User: How does a binder grip a helical surface where glycine, valine and proline lie among positively charged side chains? The target is an attachment protein from Xanthomonadaceae, possibly just one domain of it, and the binder is a 94-residue miniprotein.

Target: MTSLPTDALVVIADGEGARLFRNRGKGGAVSLHQVDLLELMNMNDDGPAGSMPGESSGRQIDEATFAKQLAKGLNDSALKQQYTHVVLVADPVTLGRMRPLLHKETTQRIVAEIGKDLTNSRLEAIEQVLAAA

Starting binder: GLDIFYELFLNSEDKKEEAIEIVIELGENYPDYKEQFELIKKFAEELKDPEAIEDLFDIFIYFADKKKDEGVDEEDIEYYKDYAKKLVEKYENQ

Folding the sequences together gives this model.
Amino acid sequence: MTSLPTDALVVIADGEGARLFRNRGKGGAVSLHQVDLLELMNMNDDGPAGSMPGESSGRQIDEATFAKQLAKGLNDSALKQQYTHVVLVADPVTLGRMRPLLHKETTQRIVAEIGKDLTNSRLEAIEQVLAAA
Amino acid sequence: GLDIFYELFLNSEDKKEEAIEIVIELGENYPDYKEQFELIKKFAEELKDPEAIEDLFDIFIYFADKKKDEGVDEEDIEYYKDYAKKLVEKYENQ
């Protein structure tokens, strides 16, 4: 990866969750600020608090469904032109599940794919991975 | 054996998605990596899609690398990586 564009969307995901950031760094610098992209972060079919006060309703999504919803969210946002560049960082399982579902509009915006699960990494570690990429 | 997984794959309406899920399931639960490798080669030859082939092998190698102490050595892993690269290049040229 040459340099990470300013305002690039950075997706840090595994089969259980995703952290989304925008790069606010200038001149190729990496300075990630976490953003809330609800269309991309739809981890529960029934809304932010899960299925309802009884979150044990049996409607929790599985890892395959989560990857599909993340891909759909990225597609919808790309079609709405809500990002110009994206870096996908996820374990190979999540990346493999997403790829068949990514629209051309999304794939055209991908700057890099990094096959690592960094969802539990500190921000500084994530920034270093992106800077070295 | 794994012949039943090849039949499931062939009968799937979305072969790429099914192959991905089969490779994940086997990587998590099936110890015979050489047999899995032979199955993935069959998927690759049917799909003929370099991006899908790369994804399948990345997943297979990811699980194999995590289980080196369980009978998969680095020489095997390097062979699988080289094979995958050559196969992807083959279909990129078509």

Reply: It has to cover nonpolar surface while accommodating the charges. Every structure and binding outcome here is computed, and none is measured. At the start, the binder's second helix pairs Glu17 and Glu21 with target Lys68 and Arg97, and rests Ile20 and Ile24 on the patch of Val93, Gly96 and Arg97. Its fourth helix brings Glu51 and Asp55 to target Arg99, and Ile59, Tyr62 and Phe63 to the area of Pro92 and Val93.

User: In the first trial, is binding gained or reduced with the binder replacements Glu18 to Asn and Asp55 to Ser?

Reply: Gained, by prediction, so both are kept. Asp55 forms a salt bridge with target Arg99, whereas serine hydrogen-bonds to both Arg99 and the backbone of Gly96. Binder Glu54 takes up a salt bridge with Arg99, and Ile20 shifts from target Gly96 to Pro100. A small hydroxyl side chain plausibly suits the exposed backbone at a glycine. Position 18 has no steady contact, but the two replacements are not tested apart.

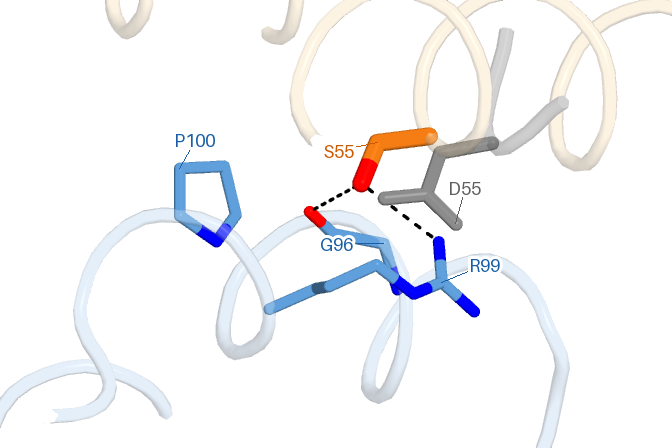
Asp55 to Ser near target Gly96, Arg99 and Pro100, with the old side chain gray, the new one orange and target residues blue. These views use one predicted model apiece and draw its polar contacts as dashes; a bond that most other predictions lack is treated as absent in the text.

User: Is the variant with Ala52 to Val and Ser55 to Thr better, worse or the same as the best design so far?

Reply: Worse, in the prediction. Threonine keeps the hydrogen bond to target Arg99 but loses the one to Gly96, and valine gives up alanine's faint touch on Pro100. Binder Glu51 and Glu54 also stop lying against Arg99. Either branched side chain may crowd this close approach.

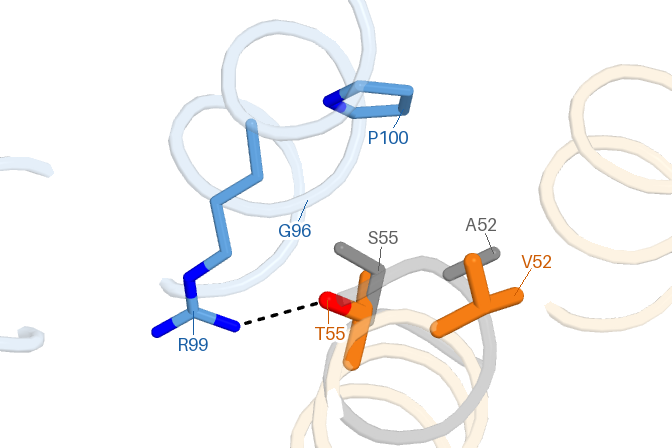
Ser55 to Thr and Ala52 to Val beside target Gly96, Arg99 and Pro100.

User: Characterise the binding outcome of Ile59 to Asp.

Reply: Greatly impaired predicted binding. Ile59, in the fourth helix, covers target Val93 and Gly96, and with aspartate no reliable bound arrangement emerges. Burying a carboxylate against nonpolar surface probably costs too much, since it must shed water.

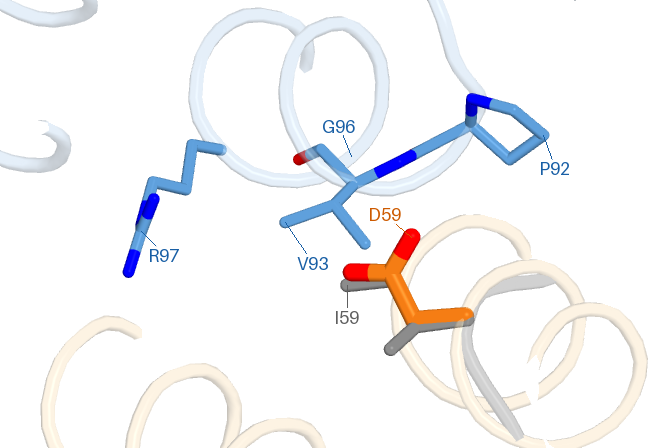
Ile59 to Asp, laid onto the earlier pose, near target Val93 and Gly96.

User: Is binding gained or reduced with Glu21 to Arg and Ile59 to Tyr?

Reply: Sharply reduced, the prediction says, and the binder's placement becomes uncertain. Arginine puts a positive charge where Glu21 pairs with target Arg97, while tyrosine puts a large ring where isoleucine fits against Val93 and Gly96. Either could be responsible.

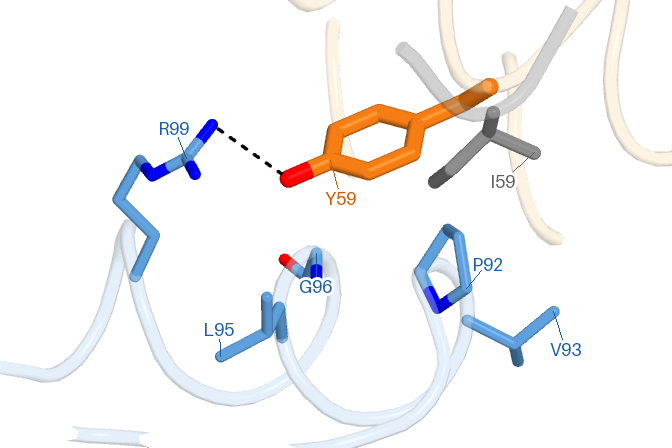
Ile59 to Tyr near target Pro92, Val93 and Gly96.

User: Does the variant with Ile20 to Ser and Tyr62 to Trp come out better, worse or the same?

Reply: Far worse, as modelled. Ile20 lies against target Arg97 and Pro100, but serine only grazes Gly96 and Pro100, and the salt bridge from binder Glu21 to Arg97 disappears. Tryptophan still covers target Pro92 and Val93 as tyrosine does. That casts suspicion on the lost bulk at position 20, without clearing tryptophan.

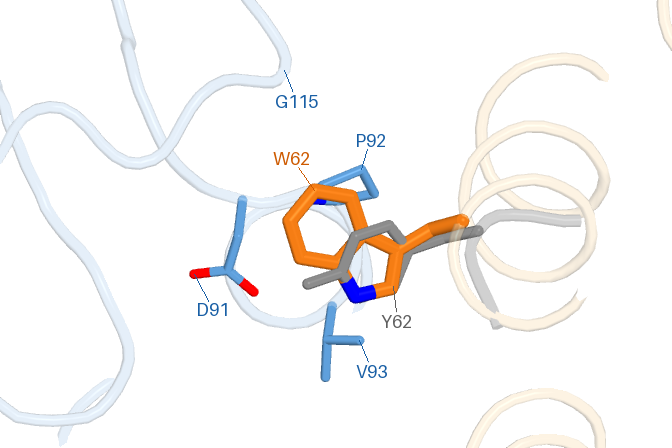
Tyr62 to Trp beside target Pro92 and Val93.

User: What is the binding outcome of Ile24 to Arg with Glu54 to Lys?

Reply: Severely impaired binding is predicted. Arg24 still touches target Val93, but trades isoleucine's packing against Arg97 for a like charge beside it. Lys54 similarly turns a salt bridge with target Arg99 into a meeting of positive charges. Repulsion on both helices is the likely cause.

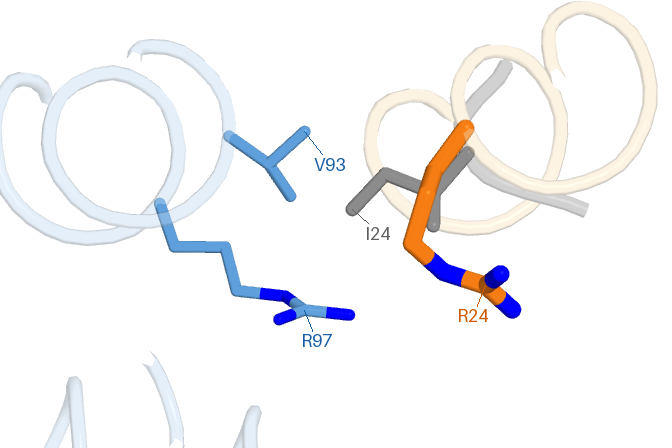
Ile24 to Arg near target Val93 and Arg97.

User: Is binding gained or reduced with Tyr62 to Leu and Phe63 to Met?

Reply: Reduced, by prediction. Both original rings rest on target Val93, with tyrosine also covering Pro92. Leucine keeps only Pro92, and methionine hardly reaches Val93. The binder shifts, making new contacts through its second helix, but Ile59 leaves Val93 and Glu54 loses its salt bridge to target Arg99. The broad rings seem to help seat the fourth helix.

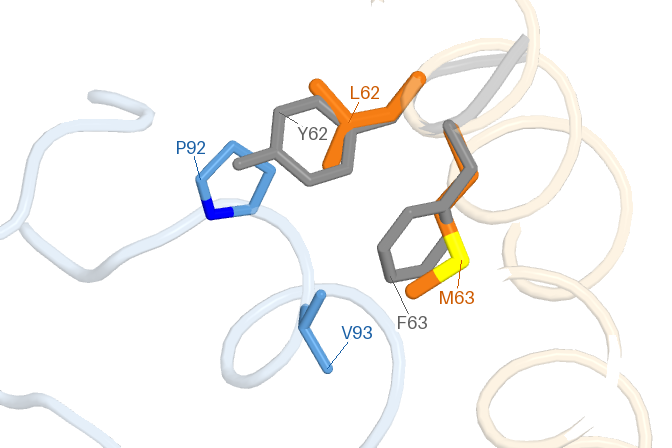
Tyr62 to Leu and Phe63 to Met near target Pro92 and Val93, with the old binder laid onto the new pose.

User: With binder Gln36 to Arg and Glu92 to Lys, is the design better, worse or the same?

Reply: Better, in the prediction, and both carry forward. These positions, in the third and fifth helices, have no steady target contact before or after, so contacts do not explain the result. An effect on the binder's own fold or net charge is possible.

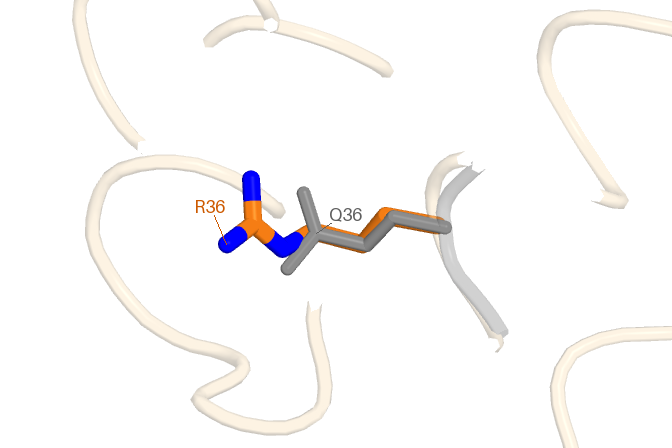
Gln36 to Arg, with the old binder laid onto the new pose and no target residue close enough to draw.

User: Characterise the outcome of Glu21 to Ser with Glu25 to Gln.

Reply: Greatly impaired binding, as computed. In the best design so far, Glu21 bridges to target Arg97 and hydrogen-bonds with Gln60, which Glu25 just brushes. Neither new residue holds a steady contact. Serine is short and neutral, so the missing charge pair is the likelier cause, although both acids go together.

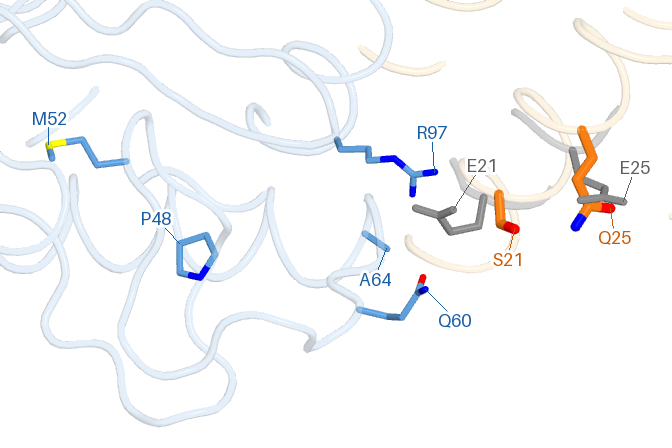
Glu21 to Ser and Glu25 to Gln near target Gln60, Ala64 and Arg97.

User: Is binding gained or reduced with Ile59 to Tyr alone?

Reply: Predicted binding is heavily reduced, again with no dependable pose. Tyrosine is therefore enough to cause such a loss without Arg21. Taken with the aspartate result, this suggests that the space over target Val93 and Gly96 needs a compact, nonpolar side chain.

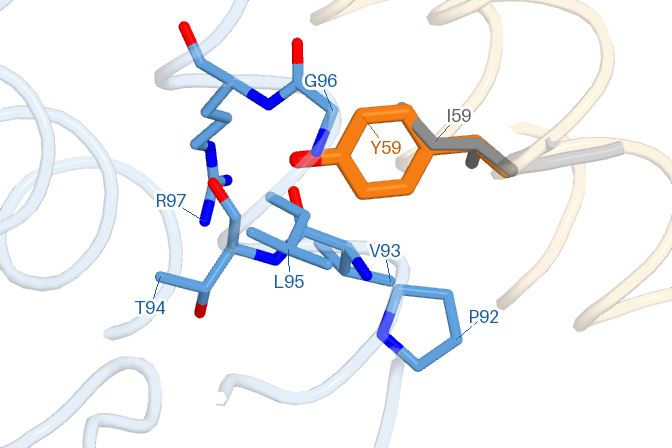
Ile59 to Tyr, laid onto the earlier pose, near target Val93 and Gly96.

User: Is the Glu51 to Ile variant better, worse or the same as the best design so far?

Reply: Better, as modelled, so isoleucine stays. Both residues lie against target Arg99 from the fourth helix, and the glutamate makes no salt bridge there. Arginine has a hydrocarbon stem beneath its charged tip, and isoleucine may cover it more comfortably than an unpaired acid does.

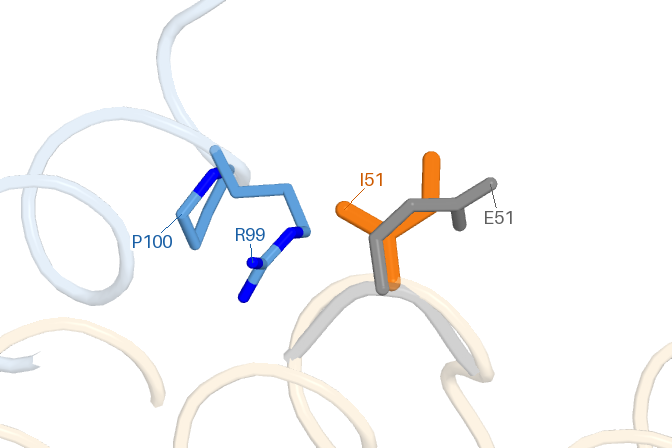
Glu51 to Ile beside target Arg99 and Pro100.

User: What is the outcome of Ile24 to Leu with Ile51 to Thr?

Reply: Badly impaired predicted binding, with no trustworthy placement of the binder. Leucine changes the branching of the side chain that fits against target Val93 and Arg97, while threonine offers Arg99 less nonpolar surface. Shape may matter closely, but without a pose the contacts cannot explain so large a loss or assign it to either replacement.

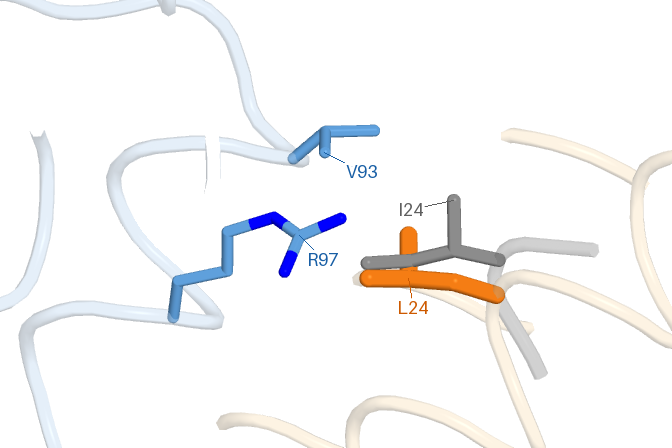
Ile24 to Leu near target Val93 and Arg97.

User: Is binding gained or reduced with Ile20 to Ser and Asp58 to Asn?

Reply: Much reduced, by prediction. Serine gives up the packing on target Arg97 and Pro100 and only skims Gly96. Asp58, in the fourth helix, has a salt bridge to target Arg99 that neutral asparagine cannot make, and binder Glu54 and Ser55 lose their bonds to that arginine too. Both Ser20 variants fare poorly, though each carries a second replacement.

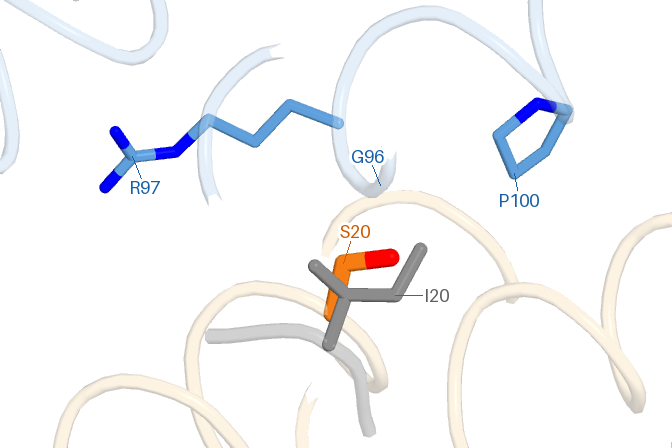
Ile20 to Ser near target Gly96, Arg97 and Pro100.

User: Is the variant with Glu21 to Ile and Ser55 to Glu better, worse or the same?

Reply: Far worse, in the prediction. Isoleucine forfeits the salt bridge to target Arg97. Glutamate touches Arg99 but loses serine's hydrogen bonds to it and to Gly96, perhaps because it is too long. The binder moves, separating Glu17 from target Lys68 and Ile20 from Arg97 and Pro100. Both replacements may contribute.

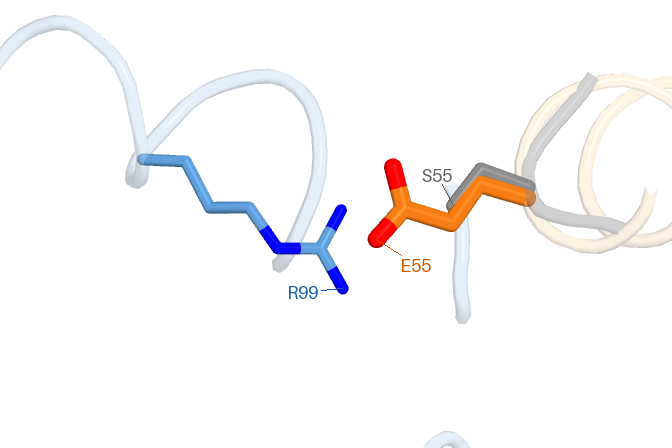
Ser55 to Glu beside target Arg99, with the old binder laid onto the new pose.

User: Characterise the outcome of Glu21 to Pro with Ile24 to Asp.

Reply: Severely impaired binding is expected, and no convincing complex forms. Proline removes the charge partner of target Arg97 and may distort the second helix. Aspartate puts a charge where isoleucine covers target Val93 and Arg97. Their effects cannot be separated here.

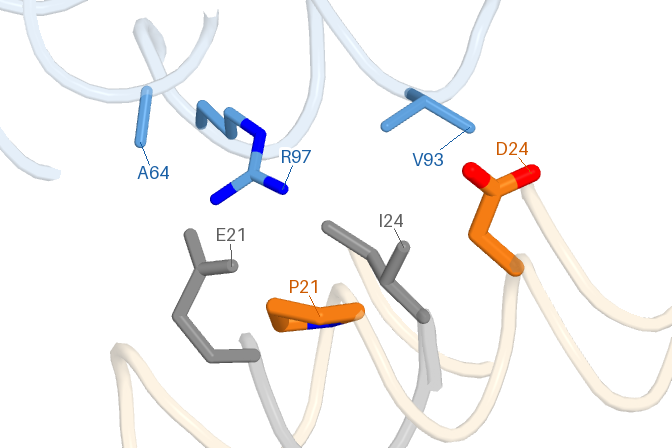
Ile24 to Asp and Glu21 to Pro near target Ala64, Val93 and Arg97.

User: Is binding gained or reduced with Ile20 to Val and Glu54 to Trp?

Reply: Greatly reduced, as computed. The shorter valine retains target Arg97 but misses Pro100. Tryptophan lies against Arg99 without a salt bridge, and binder Ile59 slips off target Val93. Removing Glu54 also ends its close approach to the negative target Glu113, but that relief apparently does not offset the losses.

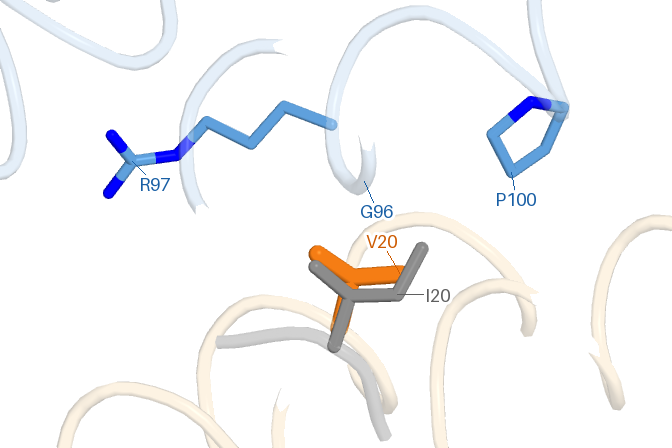
Ile20 to Val near target Gly96, Arg97 and Pro100.

User: Is the Ser55 to Phe variant better, worse or the same as the best design so far?

Reply: Far worse, by prediction. The ring spreads over target Pro92, Leu95, Gly96 and Arg99, but cannot make serine's hydrogen bonds. The binder shifts, and although its Glu28 finds target Arg97, Glu17 loses Lys68 and Ile20 leaves Arg97 and Pro100. Bulk here seems to push the helices out of their preferred seat.

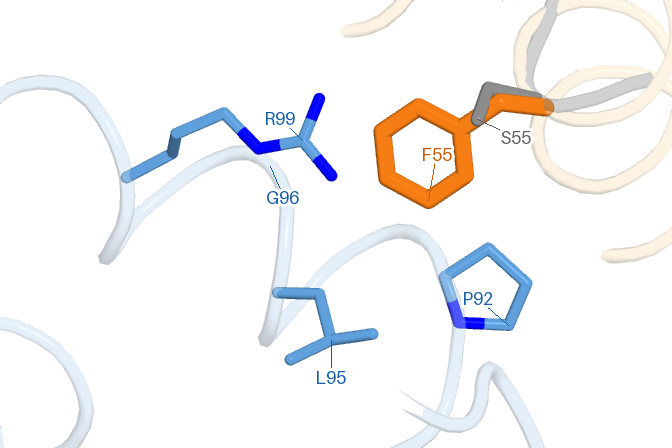
Ser55 to Phe near target Pro92, Leu95, Gly96 and Arg99, with the old binder laid onto the new pose.

User: Which design is best overall, and what does this target want from a binder?

Reply: The best combines Glu18 to Asn, Gln36 to Arg, Glu51 to Ile, Asp55 to Ser and Glu92 to Lys. It is predicted to bind far better than the start, with a confidently modelled interface.

Final binder: GLDIFYELFLNSEDKKENAIEIVIELGENYPDYKERFELIKKFAEELKDPIAIESLFDIFIYFADKKKDEGVDEEDIEYYKDYAKKLVEKYKNQ

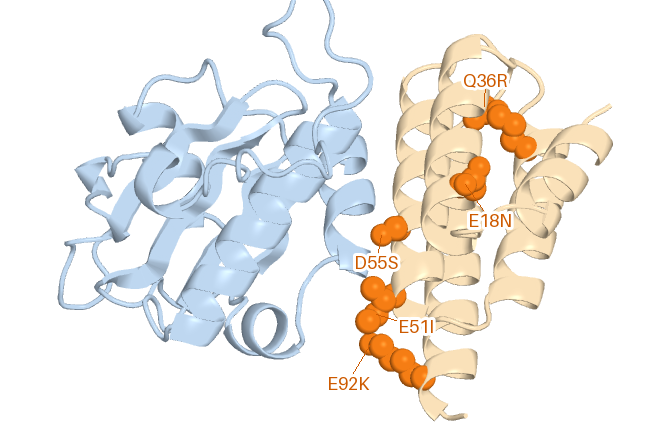
The final complex, with the target pale blue, the binder pale orange and side chains that differ from the start as orange spheres.

The predictions favor a nonpolar center edged with acids. Binder isoleucines at 20, 24 and 59 cover the stretch from target Val93 to Pro100, aromatic rings at 62 and 63 cover the Pro92 and Val93 end, and Ile51 rests on Arg99. Position 55 does best as serine, small and able to hydrogen-bond to target Gly96 and Arg99. Around these, binder Glu17 pairs with target Lys68, Glu21 with Arg97, and Glu54 and Asp58 with Arg99.

The predictions most clearly disfavor aspartate or tyrosine at 59 and a bulky ring at 55. On the less direct evidence of paired replacements, they also argue against shrinking or reshaping the isoleucines, removing the rings at 62 and 63, neutralising the paired acids, and facing the target's arginines with positive charge.